# Antibody mutations against a Brevundimonas DUF4440 domain-containing protein

Target: MSLAALTAVALLAAPPELQAAPFPTPPQALPAPATAGQCRPDPASAETPEALARRFHDIAFQQDIEAMAALLAPGAVLLNAHDDFRMSDTDFLSLLGVGRAGRTEIVQTLTSGAAAVLRERTATGGEILLVVQTDGGCVTGVTSFYD

Starting antibody Fv, numbered sequentially along each chain: VH: EVQLQESGPSLVKPSQTLSLTCSVTGDSEDIGALSWIRKFPGNKLEYMGYIKKNGSAYYHPSLKSRISITRDTSKNQHYLQLSSVTTEDTATYYCANINGEYWGEGTLVTVSA VL: DIVLTQSPATLSVTPGDSVSLSCRASQSVDVFLHWYQQKSHESPRLLIKYFYILVSGIPSRFSGSGSGTDFTLSINSVETEDFGMYFCQQAFQHPRTFGGGTKLEIK

Predicted complex (target, then binder):
């Protein structure tokens, strides 16, 4: 597993990358309109950090841009902690529509305050630690760690 | 707005240590890790390494035995040291943030007797 | 190391032509391919990030496409300020590497 494979798009790591699997000729939605996070924090929200983190994981696997935009607060930052690589909410949402996604398995969860931590396993046996920060029912940041 | 600028000697003798400074000025926006990249005669680019905000650094394996990248947070400065230089280290040296959004102007370093 | 092979090495065109520059990776780099322009006596300038995302402030005549191992930078209707070097760079795997470059020059 390369260090760069854990950017926000690689959070859904697709083991055995499909060599010569060309991108389908998608509708040329490029450049798509810039889409930003649209979630407004609500202090009355009852959704737990763990529930939000699991929704992030599932929506990211589904590559559902609209659902993800509804989950992210505006200006949410996605960070690869290994390289200090930063991805804006708009870049992440743009890549979600064109990246390749492999399903990871959540093997452990922890919560601390407004954050949830997902320990995930890729199909090749690699492990990812995903720290999801939340506020009022919105995801405000995601930080990934890997070996 | 963020600005990066390299400084240091333009001429270094073989076997000496090349030492360069990258000064970061401008807005307080976080630029992430700071990289050093060099361009050889003939337009070949080499990614030399970078230093994270926590002070840990990554180095290109071919340079690992003779490169050091460090920082001084109080001065907003980053440093490149490359020991035991040869004429093959003659290049234009750039600092840039990890995402490649900001680059210094570059400084030509010639290694010559 | 991941080797990026850019072709052609030199591309001679007349302003107004549309061109495509190729970058081929020795193994998949997923979406982690970036394009830089470098004019004479200037620093590299990021044009396209993540193979297709146009950087803010870059003219819309630039575009990127591709997949995993094969990437293309396209310039629709080349302007005189576009002449110079173009490099692809992968950030998928350490060490990060650059392609050998394509020189875009006036015919």
């Amino acid at each position: 597993m390369s260090l760069a494979a854990l950017t926000a798009v690689a959070l859904l790591a697709a083991p055995p990358e499909l060599q010569a699997a060309p991108f389908p000729t998608p509708p040329q939605a490029l450049p798509a309109p810039a889409t930003a996070g649209q979630c407004r924090p609500d202090p009355a929200s009852a959704e737990t950090p763990e529930a939000l983190a699991r929704r992030f994981h599932d929506i990211a696997f589904q590559q559902d841009i609209e659902a993800m935009a509804a989950l992210l607060a505006p200006g949410a930052v996605l960070l690869n902690a290994h390289d200090d690589f930063r991805m804006s909410d708009t870049d992440f949402l743009s890549l979600l529509g064109v990246g390749r996604a492999g399903r990871t398995e959540i093997v452990q969860t922890l919560t601390s305050g407004a954050a949830a931590v997902l320990r995930e396993r890729t199909a090749t046996g690699g492990e990812i630690l995903l720290v999801v920060q939340t506020d009022g029912g919105c995801v405000t940041g995601v930080t990934s760690f890997y070996d | 707005e963020v600005q990066l600028q390299e400084s240091g000697p333009s001429l270094v003798k073989p076997s000496q240590t090349l030492s360069l400074t990258c000064s970061v000025t401008g807005d307080s926006e976080d630029i992430g890790a700071l990289s050093w990249i060099r361009k050889f005669p003939g337009n070949k680019l080499e990614y030399m390494g970078y230093i994270k905000k926590n002070g840990s650094a990554y180095y290109h394996p071919s340079l690992k035995s003779r490169i050091s990248i460090t920082r001084d947070t109080s001065k907003n400065q980053h440093y490149l040291q490359l020991s035991s230089v040869t004429t093959e280290d003659t290049a234009t040296y750039y600092c840039a943030n990890i995402n490649g959004e900001y680059w210094g102007e570059g400084t030509l370093v010639t290694v010559s007797a | 190391d991941i080797v990026l092979t850019q072709s052609p090495a030199t591309l001679s065109v007349t302003p107004g032509d549309s061109v495509s520059l190729s970058c081929r990776a020795s193994q998949s780099v997923d979406v982690f391919l970036h394009w830089y322009q470098q004019k004479s006596h200037e620093s590299p300038r990021l044009l396209i990030k993540y193979f297709y995302i146009l950087v803010s402030g870059i003219p819309s005549r630039f575009s990127g496409s591709g997949s995993g191992t094969d990437f293309t930078l396209s310039i629709n209707s080349v302007e005189t300020e576009d002449f110079g070097m173009y490099f692809c760079q992968q950030a998928f795997q350490h060490p990060r590497t650059f392609g050998g470059g394509t020189k875009l020059e006036i015919k």

Nothing here is measured: all structures and effects on binding come from computational prediction.

## The CDR loops and the target's strand

Round 1. Does the variant with heavy-chain Glu29→Ile and light-chain Phe32→Trp/Ala91→Pro/Arg96→Trp lose affinity for the target?

Prediction: No, it gains affinity and becomes the best design so far, the basis for further mutations. In CDR-L1, Trp32 trades target Thr7 for the strand residues Phe85 and Met87. In CDR-L3, Pro91 and Trp96 replace glancing contacts with packing on target Phe85 and Asp83 respectively, while their neighbors release the target's N-terminus. Heavy-chain Ile98 also engages Asp83 and Phe85; position 29 has no steady contact either way. Covering the hydrophobic strand probably helps, though no single mutation can be credited.

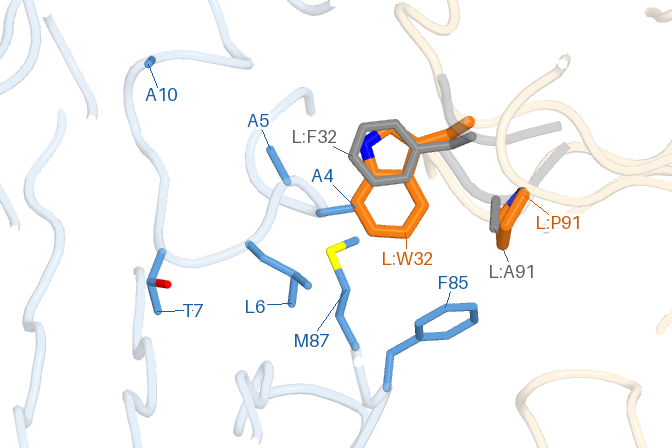
Light-chain Phe32→Trp/Ala91→Pro near target Thr7, Phe85 and Met87, with old side chains gray, new ones orange and target residues blue. Throughout, dashed lines are the polar contacts of just the one model drawn; a bond that most other predictions lack is treated as absent in the text.

Round 2. Is heavy-chain Asp30→Thr/Ala33→Leu/Tyr50→Glu/Ile98→Val a gain or a loss for binding, in your view?

Prediction: Seemingly a large loss, with a shifted pose. CDR-H1 gains Leu33 packing on target Asp84 but loses Asp30's salt bridge to target Arg86. In CDR-H3, the shorter Val98 only grazes target Phe85. In CDR-H2, position 50 stops packing on target Asp83, which may repel glutamate.

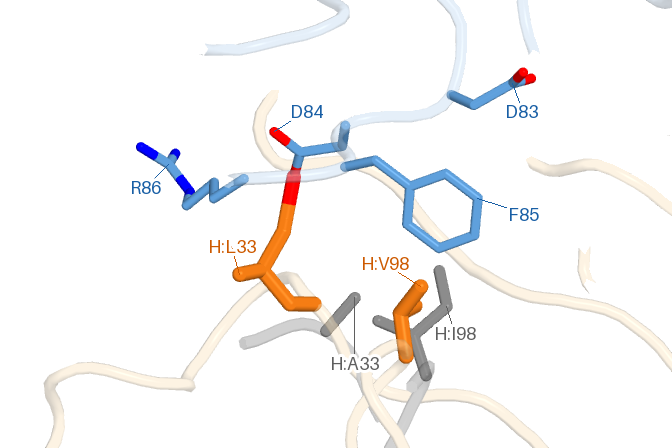
Heavy-chain Ala33→Leu/Ile98→Val near target Asp83, Asp84 and Phe85.

## The light chain and the target's helices

Round 3. Does light-chain Tyr52→Asp/Phe92→Val make this antibody a weaker binder?

Prediction: Yes, far weaker, with no reliable pose. Phe92 in CDR-L3 has no steady contact to lose, whereas Tyr52 in CDR-L2 packs on target Val98 and hydrogen-bonds to the backbone of target Ser94. A charge against that valine is the likelier cause.

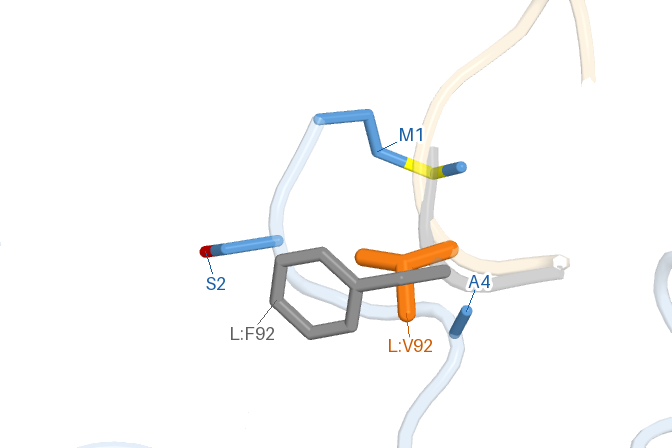
Light-chain Phe92→Val, overlaid on the earlier pose, near target Met1, Ser2 and Ala4.

Round 4. Does the light-chain Tyr52→Leu variant lose affinity?

Prediction: Yes, affinity is lost. Leucine still packs on target Val98 but cannot hydrogen-bond to target Ser94. It may also cover this helix surface less well than a flat ring.

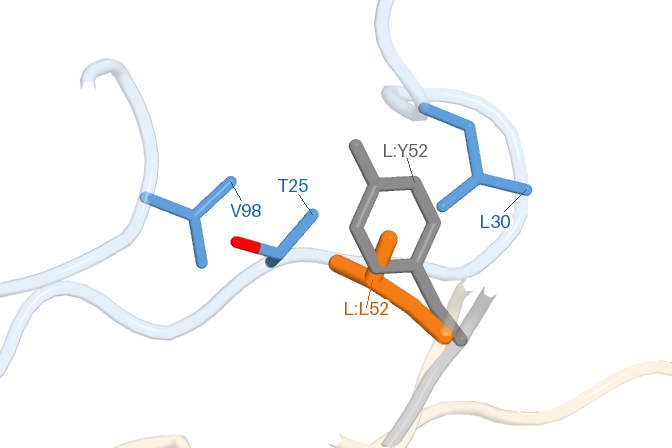
Light-chain Tyr52→Leu near target Thr25, Leu30 and Val98.

Round 5. Would you call light-chain Phe51→Met a gain or a loss?

Prediction: Seemingly a loss. This CDR-L2 phenylalanine packs on target Val98, which the flexible methionine only brushes. A new hydrogen bond from heavy-chain Tyr50 to target Asp83 apparently cannot compensate.

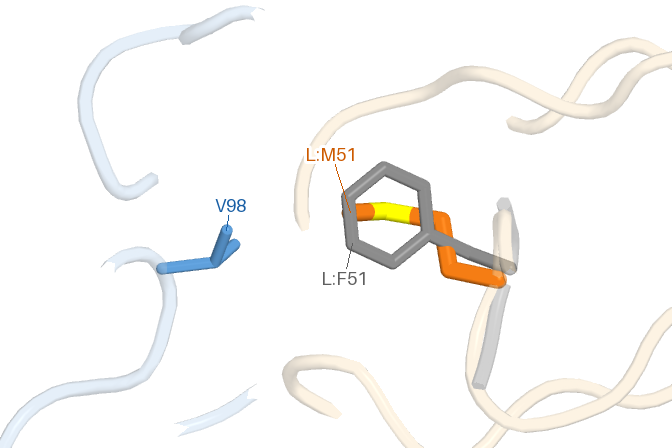
Light-chain Phe51→Met beside target Val98.

## Around the target's 81–83 loop and strand

Round 6. Does heavy-chain Lys52→Arg with light-chain Pro91→Leu weaken binding?

Prediction: No, binding is about unchanged, and the pair is not kept. In CDR-H2, Lys52 hydrogen-bonds to the backbone of target Ala81 and His82 and packs along residues 82–84. Arginine retains the His82 bond and Asp83 packing, though light-chain Trp96 loses Asp83. Leu91, like proline, packs on target Phe85. Preserving charge and hydrophobic contact may suffice.

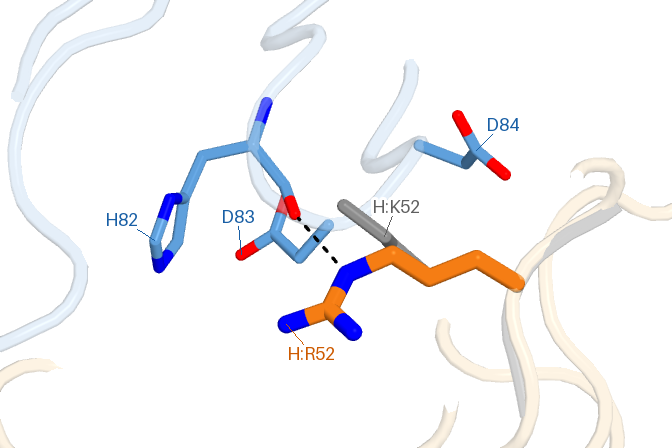
Heavy-chain Lys52→Arg near target His82, Asp83 and Asp84.

Round 7. Does the heavy-chain Gly100→Leu variant lose affinity?

Prediction: No, it gains affinity and becomes the best design so far. The contacts do not explain why: neither residue steadily touches the target, and nearby Ile98 loses target Asp83. Replacing glycine might stiffen CDR-H3.

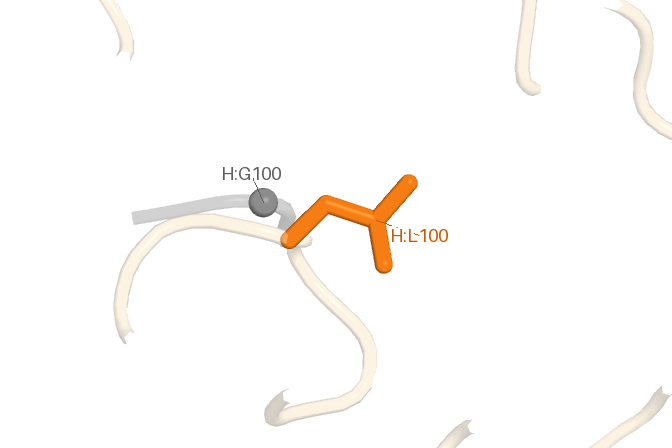
Heavy-chain Gly100→Leu, with no target residue close enough to draw.

Round 8. Is heavy-chain Tyr50→Ser with light-chain Trp32→Tyr/Tyr50→Thr/Phe51→Arg a gain or a loss?

Prediction: Seemingly a large loss, leaving no trustworthy pose. Four aromatic contacts change together: heavy-chain Tyr50 on target Asp83, and light-chain Trp32, Tyr50 and Phe51 across target Phe85, Met87, Leu95 and Val98. Smaller or charged replacements probably cover this largely hydrophobic surface poorly.

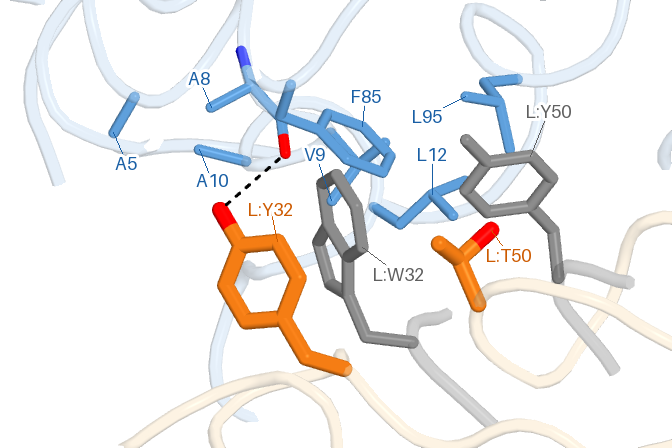
Light-chain Trp32→Tyr/Tyr50→Thr near target Leu12, Phe85 and Leu95.

Round 9. Does light-chain His94→Leu make this a weaker binder?

Prediction: Yes, weaker. This CDR-L3 histidine only skims target Ser2, His82 and Asp83, and leucine makes no steady contact. Heavy-chain Lys52 loses its packing on target Asp83, and Lys53 its backbone hydrogen bond to target Asp84. A polar residue here may help seat that region.

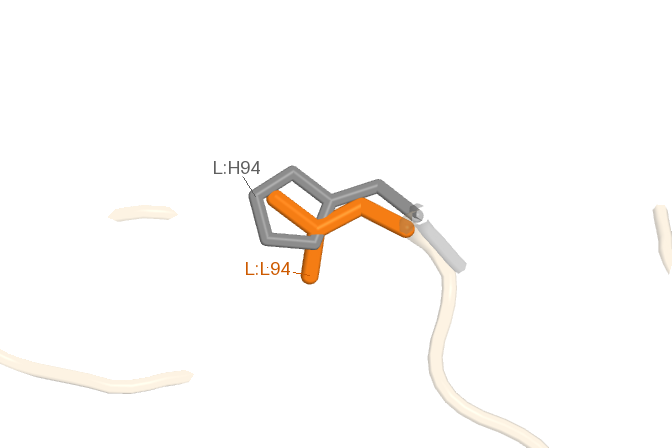
Light-chain His94→Leu, with no target residue close enough to draw.

## CDR-L2 between strand and helix

Round 10. Does the light-chain Tyr50→Lys/Tyr52→Trp variant lose affinity?

Prediction: Yes, much affinity is lost, and the pose is uncertain. Tyr50 spans target Phe85, Met87, Asp91 and Leu95, a mostly nonpolar site that probably disfavors lysine. Tryptophan may also be too bulky where Tyr52 meets target Pro26 and Val98.

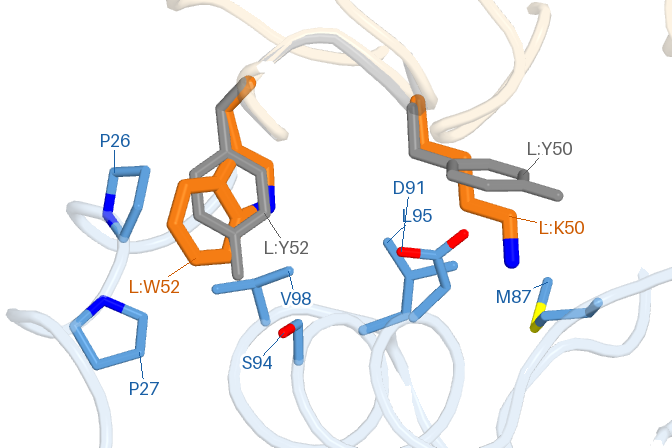
Light-chain Tyr50→Lys/Tyr52→Trp, overlaid on the earlier pose, near target Pro26, Met87, Leu95 and Val98.

Round 11. In your view, is heavy-chain Tyr50→Gly with light-chain Tyr50→Leu a gain or a loss?

Prediction: Seemingly a large loss, with no dependable pose. Glycine removes the side chain that packs on target Asp83 and hydrogen-bonds to the backbone of target His82. Leucine, though hydrophobic, may be too short to span strand and helix. Either could be responsible.

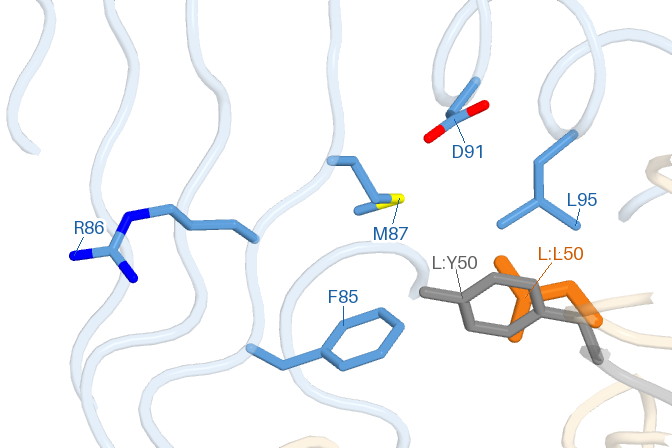
Light-chain Tyr50→Leu near target Phe85, Met87, Asp91 and Leu95.

Round 12. Does light-chain Tyr50→Phe weaken binding?

Prediction: Yes, it does. The ring still packs on target Phe85, Met87 and Leu95, but contact with target Asp91 disappears. Only the hydroxyl is removed, so tyrosine's polar tip appears to suit the site's acidic edge.

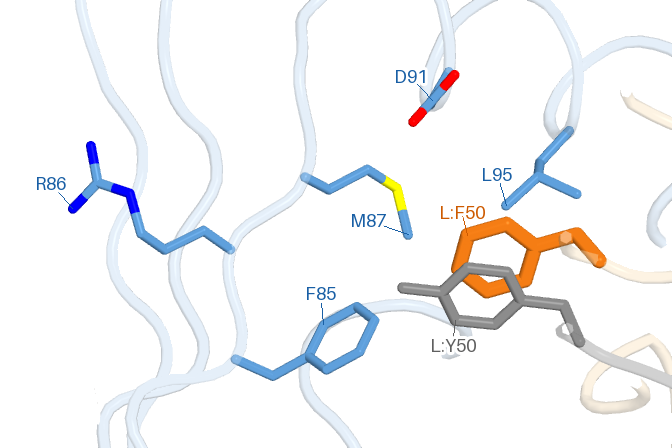
Light-chain Tyr50→Phe near target Phe85, Met87, Asp91 and Leu95.

Round 13. Does the light-chain Val31→Leu/Tyr50→Asn variant lose affinity?

Prediction: Yes, a great deal, and the pose moves. Of tyrosine's partners, Asn50 retains only target Leu95. Position 31 in CDR-L1 swaps target Phe23 and Leu95 for Val98, while light-chain Phe51 loses Phe23 and Val98. The lost packing seems to outweigh a regained salt bridge between heavy-chain Asp30 and target Arg86.

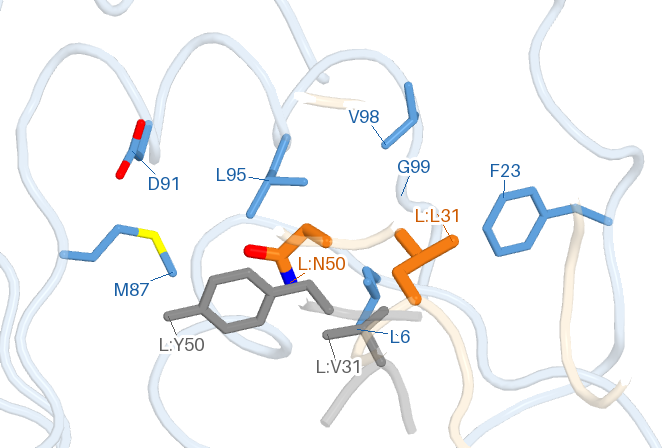
Light-chain Val31→Leu/Tyr50→Asn near target Phe23, Met87, Leu95 and Val98.

## Both chains across the interface

Round 14. Would you judge heavy-chain Lys53→Ser with light-chain Trp32→Phe/Pro91→Ala/Trp96→Arg a gain or a loss?

Prediction: Seemingly a loss. Ser53 in CDR-H2 removes a positive charge near target Arg86 and adds a hydrogen bond to target Asp84, while Arg96 forms a salt bridge with target Asp83. However, the three light-chain reversions all give up packing on target Phe85, as does heavy-chain Ile98. Enclosing that ring appears to matter more than these polar gains.

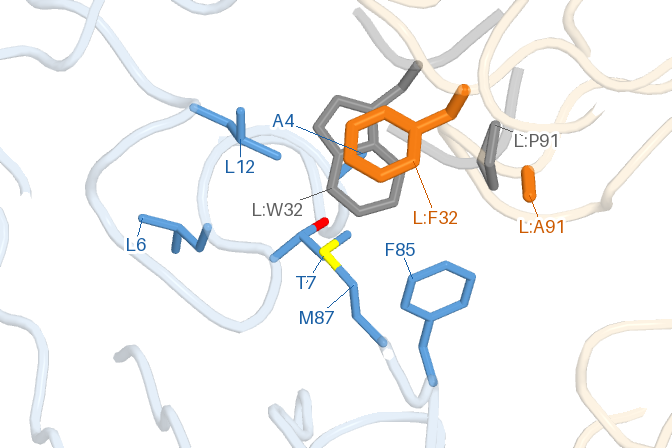
Light-chain Trp32→Phe/Pro91→Ala near target Ala4, Thr7, Phe85 and Met87.

Round 15. Does light-chain His34→Val/Ile53→Asn/Phe92→Trp/His94→Ser make this a weaker binder?

Prediction: Yes, far weaker, and no convincing pose emerges. His34 in CDR-L1, Phe92 and His94 touch the target only lightly. Ile53 in CDR-L2 packs on target Asp91, Ser94 and Leu95, so its polar replacement is one plausible cause among the four.

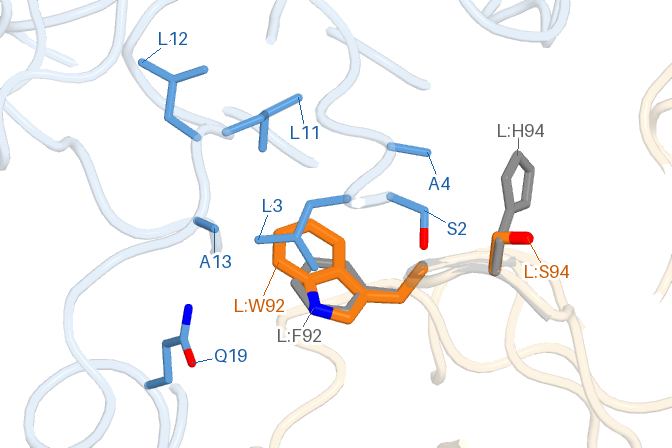
Light-chain Phe92→Trp/His94→Ser, overlaid on the earlier pose, near target Ser2, Leu3 and Ala4.

Round 16. Does the variant with heavy-chain Ile98→Leu and light-chain Asp30→Val/His34→Thr/Tyr52→Asn lose affinity?

Prediction: Yes, sharply, with the pose left unresolved. Asp30 in CDR-L1 and His34 make only marginal contacts. Leucine reshapes a side chain resting on target Phe85, and asparagine removes the ring covering target Pro26 and Val98, making these the likelier causes.

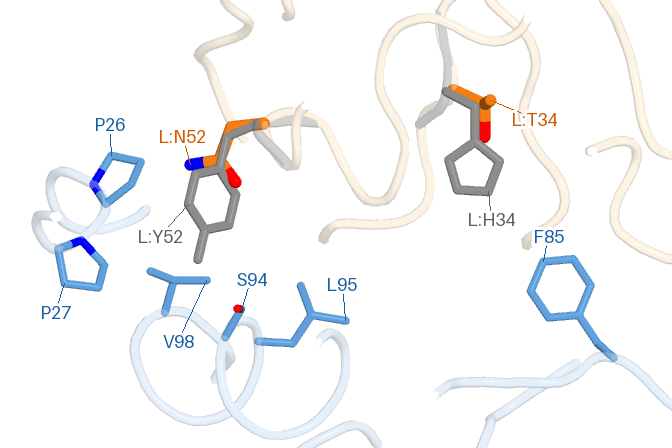
Light-chain His34→Thr/Tyr52→Asn, overlaid on the earlier pose, near target Pro26, Phe85 and Val98.

Round 17. Is heavy-chain Tyr50→His with light-chain Tyr52→Phe a gain or a loss, in your view?

Prediction: Seemingly a gain, and both mutations are kept. His50 still packs on target Asp83 and now hydrogen-bonds to it instead of the backbone of target His82; light-chain His94 also bonds to Asp83. Phe52 gives up target Pro26 and the hydrogen bond to target Ser94, but packs on Leu30, Ser94 and Val98. The ring may therefore matter more than the hydroxyl here, although the two mutations' contributions cannot be separated.

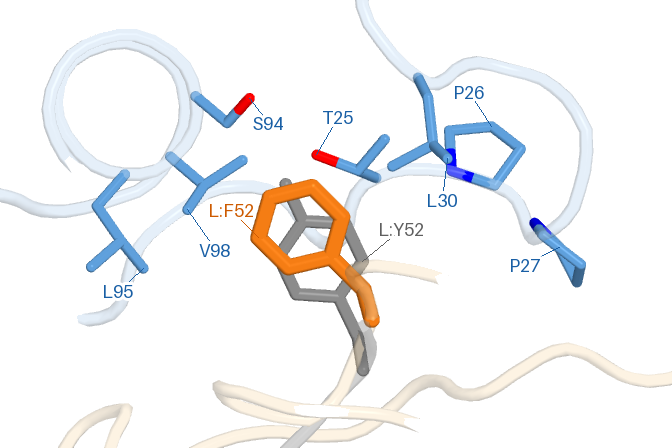
Light-chain Tyr52→Phe near target Leu30, Ser94 and Val98.

## What the target favors

The best design overall carries heavy-chain Glu29→Ile/Tyr50→His/Gly100→Leu and light-chain Phe32→Trp/Tyr52→Phe/Ala91→Pro/Arg96→Trp. It has a confidently modelled interface and is predicted to bind far better than the starting antibody.

Its sequence: VH: EVQLQESGPSLVKPSQTLSLTCSVTGDSIDIGALSWIRKFPGNKLEYMGHIKKNGSAYYHPSLKSRISITRDTSKNQHYLQLSSVTTEDTATYYCANINLEYWGEGTLVTVSA VL: DIVLTQSPATLSVTPGDSVSLSCRASQSVDVWLHWYQQKSHESPRLLIKYFFILVSGIPSRFSGSGSGTDFTLSINSVETEDFGMYFCQQPFQHPWTFGGGTKLEIK

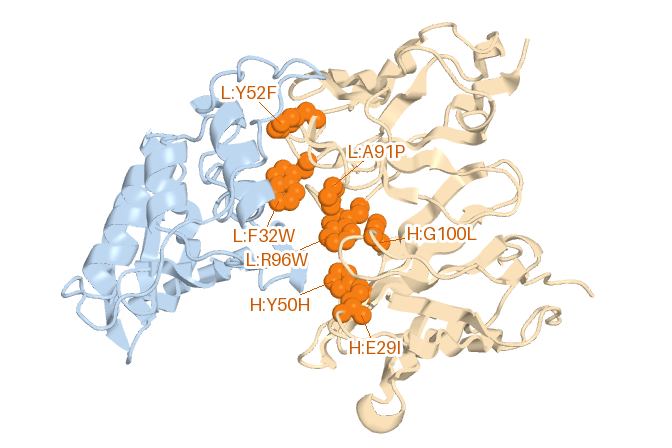
The final complex, target pale blue and binder pale orange, with side chains that differ from the start as orange spheres.

The predictions favor hydrophobic side chains around target Phe85 and Met87, supplied by light-chain Trp32, Pro91 and Trp96 and heavy-chain Ile98. Along the target helix from Asp91 to Val98, they favor light-chain tyrosine at 50 and aromatic rings at 51 and 52, flanked by Ile53 and a salt bridge from framework Lys49 to Asp91.

Target residues 81–84 appear to suit hydrogen-bond donors: histidines at heavy-chain 50 and light-chain 94, and a basic residue at heavy-chain 52. Heavy-chain Leu100 is favored despite lacking steady contact.

The predictions argue against small, charged or nonaromatic replacements at light-chain 50–52, against leucine at light-chain 94, and against trading packing on target Phe85 for extra polar bonds.